Designing a nanobody against Psb28

The target is Psb28, a cyanobacterial protein associated with photosystem II assembly.

Target sequence: MSEIKPKIEFLNGVEEQLSNVKLRQGKESGLRNIVLVFDHLNAINLMNSFTKGTKGTLQLTDSEGKIAVTPSSIKVRFGGDDGDDLEGVTCQIDIDQEEQWERMMRFLHRYADANGMAYQEK

Starting nanobody: EVQLVESGGGTVQPGGSLRLSCEVSGTTSRIKSLGWDRQAPGKQRELVATISSGGTTNYADSVKGRFAISRDKDKNTVYLEMNNLKPEDTAVYYCDVLRTYGSLGIFWESWGQGTQVTVSS

This is the structural model for those sequences.
Amino acid sequence: MSEIKPKIEFLNGVEEQLSNVKLRQGKESGLRNIVLVFDHLNAINLMNSFTKGTKGTLQLTDSEGKIAVTPSSIKVRFGGDDGDDLEGVTCQIDIDQEEQWERMMRFLHRYADANGMAYQEK
Amino acid sequence: EVQLVESGGGTVQPGGSLRLSCEVSGTTSRIKSLGWDRQAPGKQRELVATISSGGTTNYADSVKGRFAISRDKDKNTVYLEMNNLKPEDTAVYYCDVLRTYGSLGIFWESWGQGTQVTVSS
Repeated sequence: MSEIKPKIEFLNGVEEQLSNVKLRQGKESGLRNIVLVFDHLNAINLMNSFTKGTKGTLQLTDSEGKIAVTPSSIKVRFGGDDGDDLEGVTCQIDIDQEEQWERMMRFLHRYADANGMAYQEK
Repeated sequence: EVQLVESGGGTVQPGGSLRLSCEVSGTTSRIKSLGWDRQAPGKQRELVATISSGGTTNYADSVKGRFAISRDKDKNTVYLEMNNLKPEDTAVYYCDVLRTYGSLGIFWESWGQGTQVTVSS
């Protein structure tokens, strides 16, 4: 079997394209969170559920298996001439365990490599 | 690692002025933007002002025309000039640094311990 390509899904079978990621840390509090930004969402029907306050669950899949997360915050952006076109979604995931952080980092690294979010290292 | 040293907070009367400073040192390559956030008791943290590495500034609507962000071209030091201060500006102000990490889509964001600004009548 070919190597499993990392993917992100809100709705099973509908892959999303991650646009950018913020890895966030407060020096005093020690808080860590990850903000996932999707500038376009393929799962349009799920977005109606988001606007109705239904909990969104993210499935992150790579060669190590699946990670199921419920974001602590979901922000939906609208645009277009009338402000009713869905433009994107921003999800915040709070991380309070080192093991969870390390697993997420491995996933994001694999995702970036496989999906052309190339790292530019000297 | 980056280090953030915030200063300039204090107590002033309404209509007064303060100047906040933030010196960013350590691993300062790939800084995309510098800025200030604030958080008042019982409220959500909000963006106040940012300045990009290219010099583009952005402000929250609540502070436009009263606050000005600037930076020293030769250093990673950012300043927030706060004029005509109002009681609603009372908050802890955090210096916020956004850095890129290798790729265009991955960012590291860090903030300091903050500096208190109190505007009291």

The site considered here spans target residues 17 to 31, largely a strand, and a helix and tail running from target W101 to K122. All structures and outcomes below are computed, and none comes from an experiment.

Numbering is sequential along each chain, without an antibody scheme. Changes are always in the binder, and each trial starts from the parent, the best design so far.

Problem 1. E109L replaces an acid in CDR3, the third binding loop. The starting design has no reliable pose, so the old contacts are unknown. Is the variant predicted to improve binding?

Solution. No, it is a predicted regression. The pose stays uncertain, so contacts cannot explain why. The parent stays.

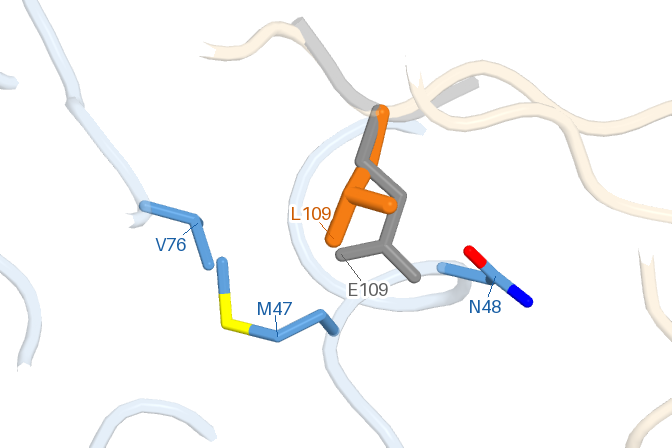
E109L near target M47, N48 and V76, with the old binder laid onto the new pose, the old side chain gray, the new one orange and target residues blue. Here and below, any dashes link polar atoms that lie close in one sampled model; the text follows the consensus of the predictions, so the two can differ.

Problem 2. Consider L98Q/F107I, two CDR3 changes whose old contacts are likewise unknown. Do they raise, lower or preserve predicted binding?

Solution. They lower it. There is still no dependable pose, and neither change can be singled out. Both are dropped.

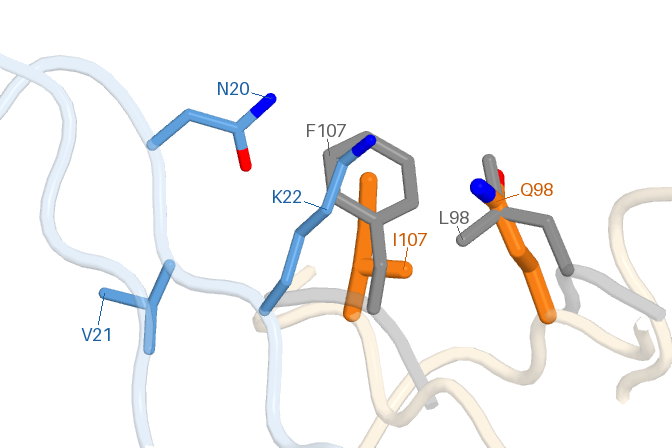
L98Q/F107I with target N20, V21 and K22.

Problem 3. R99E/S110Y reverses one charge and adds an aromatic ring in CDR3 of the same unplaced binder. Does it affect modelled binding?

Solution. It seems to: predicted binding improves, and this variant becomes the parent. A pose emerges in which binder Y110 lies against target Q25 and K27, while binder E99 makes no lasting contact. The ring plausibly offers those long side chains a broad surface, though the charge reversal may also help.

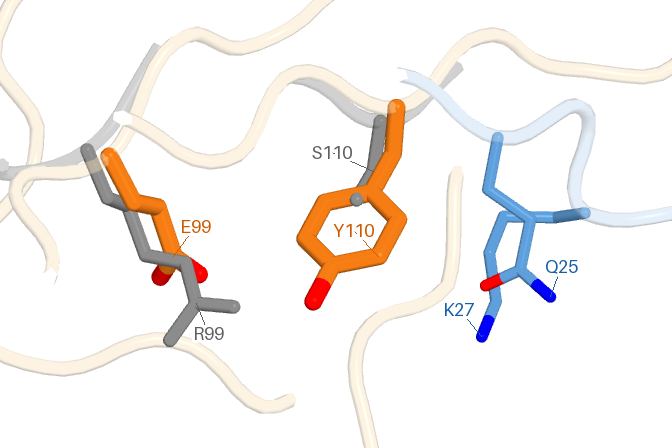
R99E/S110Y with target Q25 and K27.

Problem 4. Binder W108, in CDR3, rests against target L23 and W101. Could W108I weaken the interaction?

Solution. Yes, it is predicted to weaken it greatly, and the pose becomes unreliable. Isoleucine is hydrophobic too, but probably too small to reach from the target's strand to its helix. W108 stays.

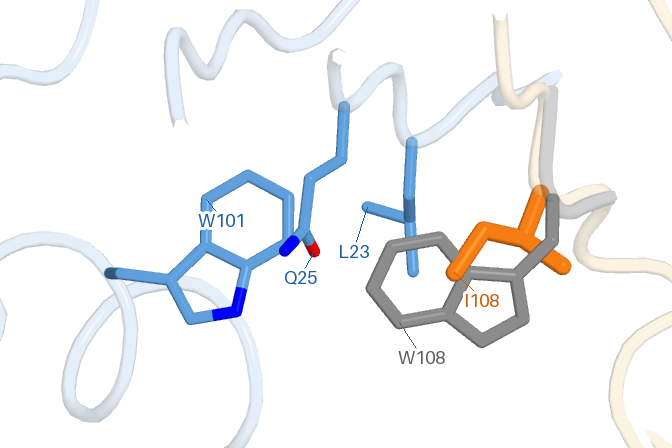
W108I with target L23, Q25 and W101.

Problem 5. Binder Y110 leans on target Q25 and K27. Is predicted binding lower or higher after Y110P?

Solution. Much lower, with no trustworthy pose. Proline removes the aromatic surface and constrains the backbone, and either could be responsible. Y110 stays.

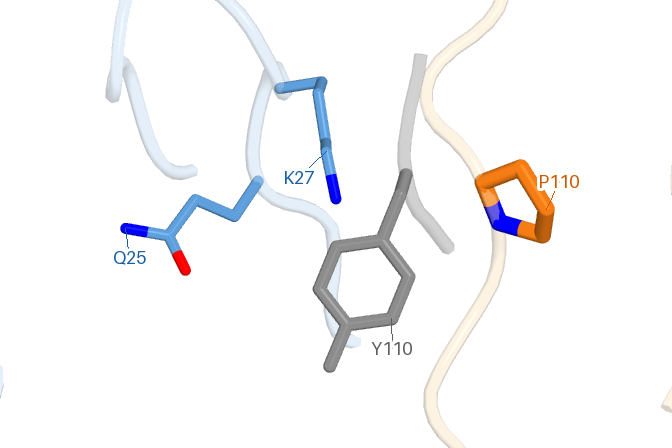
Y110P with target Q25 and K27.

Problem 6. Binder F107 touches target N20, and its backbone hydrogen bonds to the backbone of target V21 and L23, as paired strands do. Does F107T represent a predicted improvement?

Solution. No, a large predicted regression, and the pose is lost. Threonine can form the same backbone bonds, so the ring's bulk probably helps hold the pairing in place. The change is discarded.

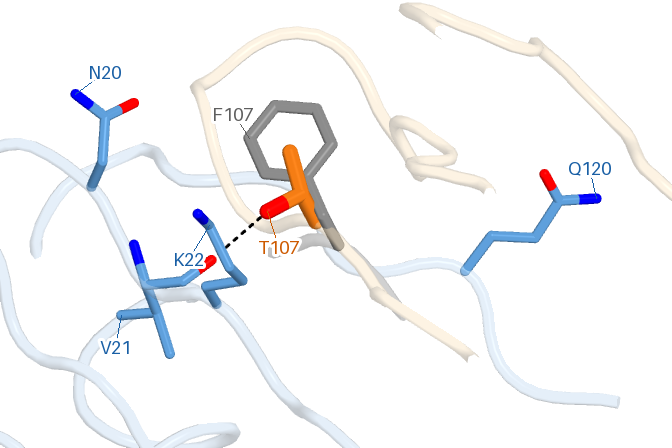
F107T with target N20, V21, K22 and Q120.

Problem 7. Consider L98F/I106G. Binder L98 contacts target K22, and binder I106 contacts target L23. Does the pair raise, lower or preserve predicted binding?

Solution. It lowers it sharply, leaving no reliable pose. Glycine gives up a hydrophobic contact and loosens the loop, while phenylalanine may crowd its neighbours, but the two effects cannot be separated. Neither change is kept.

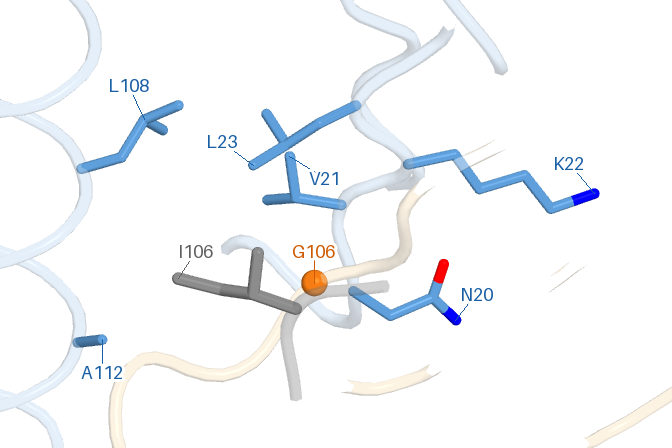
I106G, with the variant laid onto the earlier pose, beside target N20, V21, K22, L23, L108 and A112.

Problem 8. Binder K32, in CDR1, has no persistent contact with the target. Does K32P affect modelled binding?

Solution. It doesn't appear to, and the parent stays. The proline makes no steady contact either. Elsewhere, binder G105 gains a hydrogen bond to target N20, and binder I106 meets target L108 and bonds to the backbone of target A118, without a net predicted benefit.

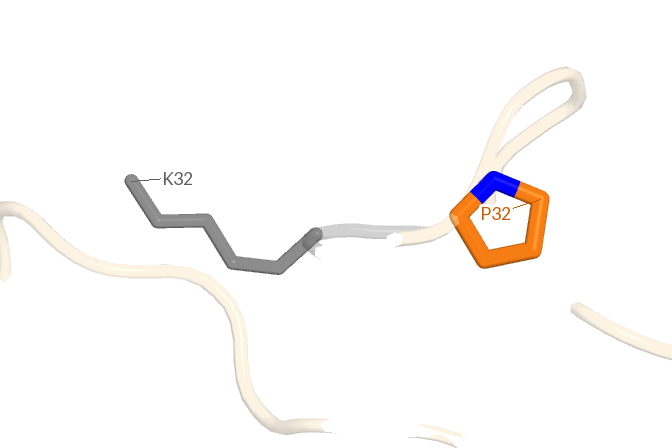
K32P, with the old binder laid onto the new pose and no target residue near enough to draw.

Problem 9. Binder G105, in CDR3, shares a backbone hydrogen bond with target V21. Could G105S weaken the interaction?

Solution. Unlikely; predicted binding stays similar. Serine keeps that bond, adds one to the backbone of target A118 and touches target M117. A small side chain seems to fit without offering an advantage, so glycine remains.

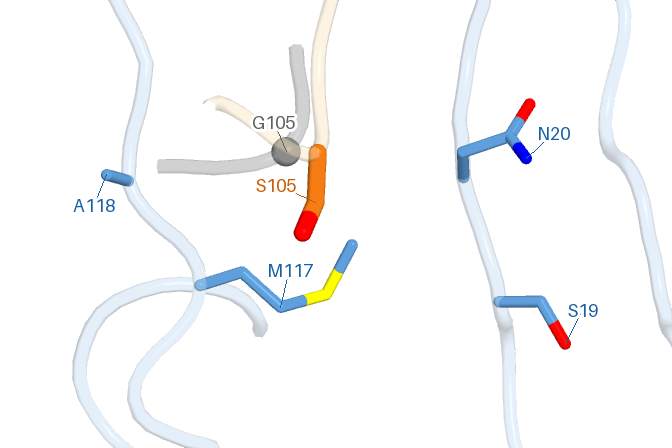
G105S with target S19, N20, M117 and A118.

Problem 10. Binder L104, in CDR3, only grazes target M117, A118 and Y119. Is predicted binding lower or higher after L104P?

Solution. Higher, and this becomes the parent. Proline itself just brushes target M117, but binder K32 now hydrogen bonds to target Y119, binder I106 meets target M117, and binder F107 reaches target Y119. The gain may come from a loop shape that seats these residues better.

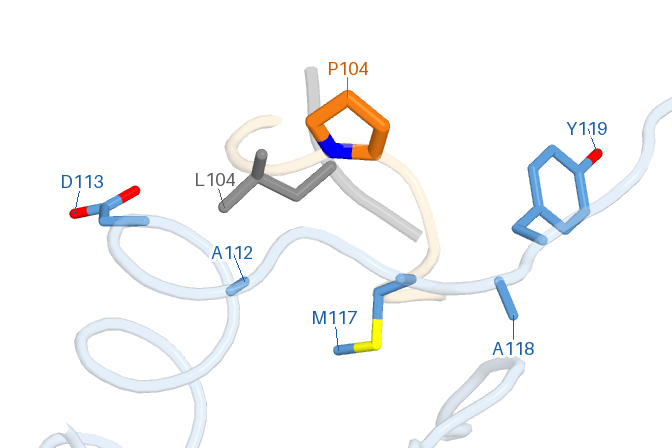
L104P with target A112, D113, M117, A118 and Y119.

Problem 11. Binder G105 and F107 pair with the target's backbone at V21 and L23, and the ring contacts target N20, K22 and Y119. Is G105K/F107H a predicted improvement?

Solution. No, a predicted regression, so the parent stays. The backbone bonds survive, the lysine touches target M117, and binder Y101 meets target L23. However, histidine lacks the old ring's packing, and three other contacts vanish: binder K32, I106 and W108 with target Y119, M117 and M105, respectively. Reduced packing is a plausible cause, though either change could be behind it.

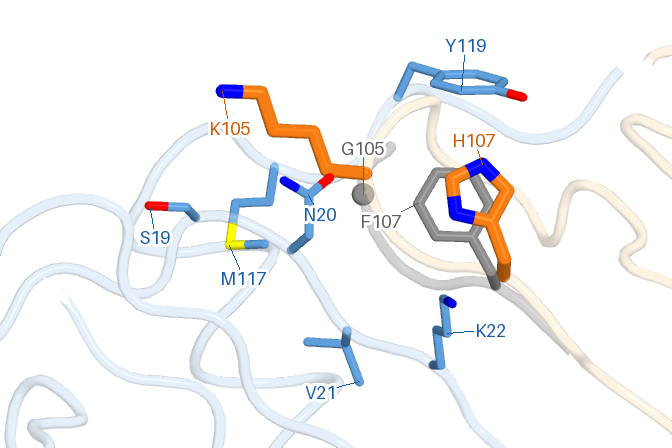
G105K/F107H with target S19, N20, V21, K22, M117 and Y119.

Problem 12. Consider G105M/Y110T. Binder G105 bonds to the backbone of target V21, and binder Y110 covers target Q25 and K27. Does the pair raise, lower or preserve predicted binding?

Solution. It lowers it greatly and is dropped. Methionine keeps the backbone bond and touches target L18, S19, N20, Y111, A112 and M117, while threonine retains only target K27. The contacts that appeared with L104P disappear. Methionine may displace the loop, or the missing ring may be the cost; either way, added contacts do not guarantee a better prediction.

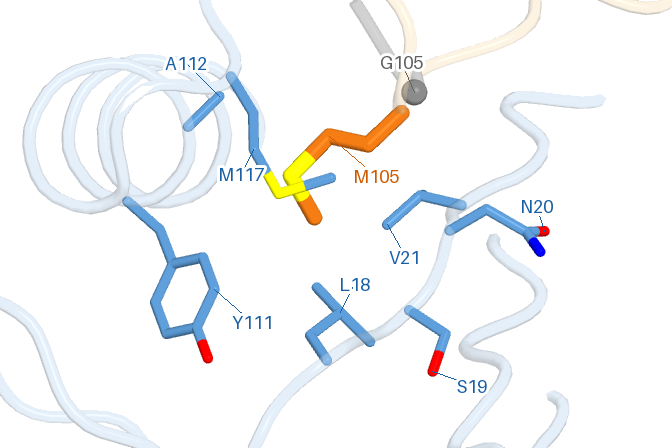
G105M with target L18, S19, N20, V21, Y111, A112 and M117.

Problem 13. Binder G105 bonds to target V21, and binder W108 now sits against target L23 and M105. Does G105N/W108I affect modelled binding?

Solution. It seems to: predicted binding weakens severely, and no reliable pose remains. W108I did the same alone in an earlier parent, so it could account for the result, leaving asparagine's effect unknown. The parent stays.

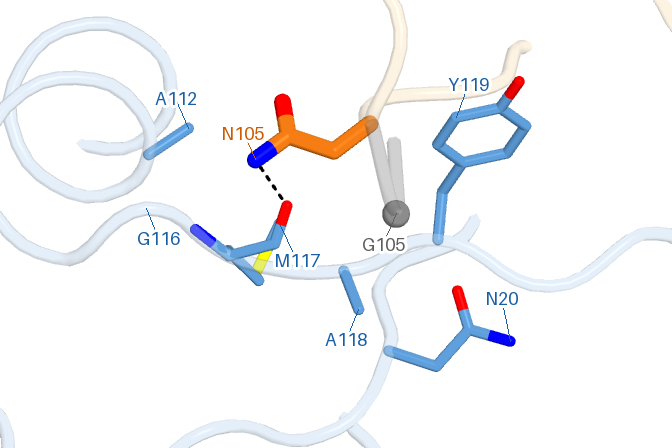
G105N with target N20, A112, G116, M117, A118 and Y119.

Problem 14. The ring of binder F107 lies against target N20, K22 and Y119. Could F107L weaken the interaction?

Solution. Yes, it likely weakens it in the model, and F107 stays. Leucine keeps the backbone bonds and touches target K22 and Y119, but not N20. Binder I106 trades target M117 for L108, and binder K32 loses its bond to target Y119. Leucine seems only a partial substitute for the broad, flat ring.

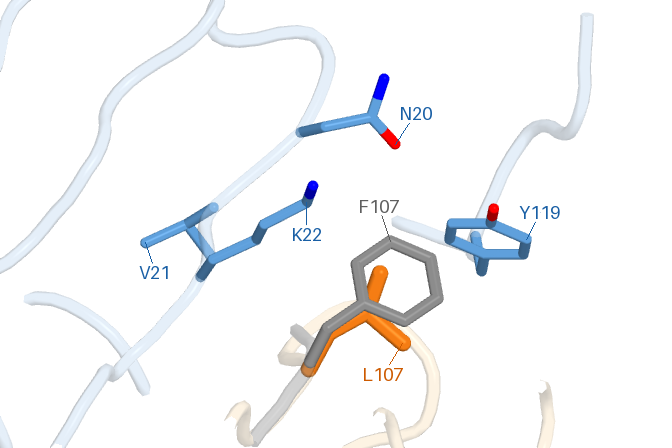
F107L with target N20, V21, K22 and Y119.

Problem 15. In CDR3, binder S103 only skims target H109, A112 and D113, and binder P104 skims target M117. Is predicted binding lower or higher after S103T/P104R?

Solution. Higher, and both changes are kept. Threonine merely brushes target N20. Arginine hydrogen bonds to the backbone of target L18 and N115, lies along target M117, and pairs its own backbone with target A118. Binder S29 gains a hydrogen bond to target Q120, binder D37 a salt bridge to target R24, and binder Y101 a contact with target Y119. Binder K32, I106 and F107 let go of target Y119, M117 and N20, respectively. Arginine's reach and hydrogen bond donors probably suit the exposed backbone here, but it is not tested apart from S103T.

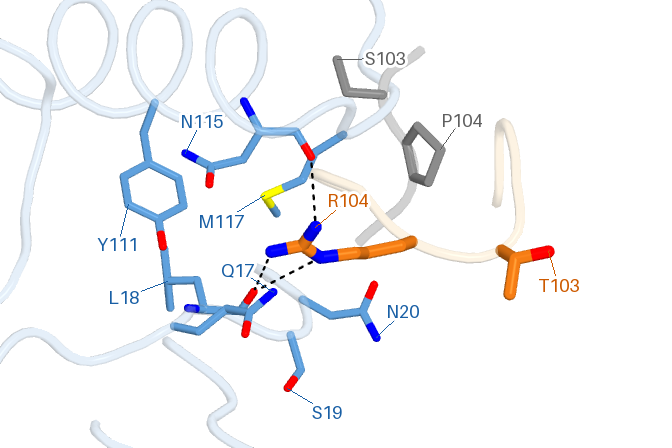
S103T/P104R, with the old binder laid onto the new pose, beside target Q17, L18, S19, N20, Y111, N115 and M117.

The best design carries R99E/S103T/L104R/S110Y relative to the start. It has a confidently modelled interface and far better predicted binding.

Final nanobody: EVQLVESGGGTVQPGGSLRLSCEVSGTTSRIKSLGWDRQAPGKQRELVATISSGGTTNYADSVKGRFAISRDKDKNTVYLEMNNLKPEDTAVYYCDVLETYGTRGIFWEYWGQGTQVTVSS

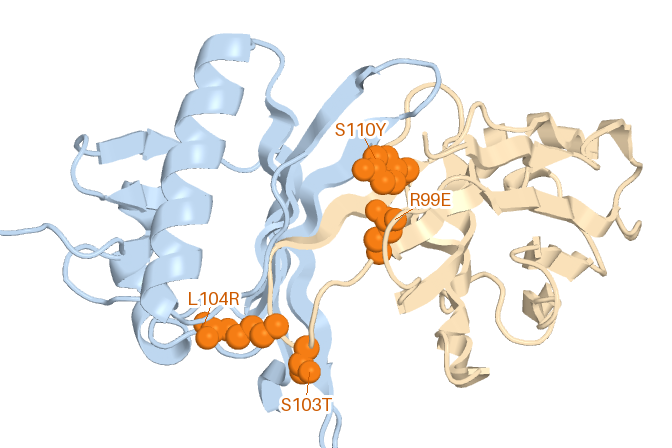
The final complex, with the target pale blue, the binder pale orange and side chains that differ from the start as orange spheres.

The predictions favor a binder that runs alongside the target's strand from V21 to K27, making backbone hydrogen bonds through binder G105, F107, E109 and framework W111. Hydrophobic side chains support this pairing: binder I106 nestles among target V21, L23, L108, A112 and Y119, binder W108 spans target L23 and W101, and binder Y110 covers target Q25 and K27. Phenylalanine is preferred at binder 107, although its final contacts are through the backbone.

Acidic binder residues D37, D96 and E109 form salt bridges with target R24, which also has the like-charged binder R45 nearby. At binder 104, the predictions favor arginine bonding to the target's backbone, with threonine beside it at 103. Glycine or serine suits binder 105; larger residues fare worse, but are tried only with other changes. Above all, the predictions argue against shrinking the aromatic side chains at binder 107 and 108 or placing proline at 110.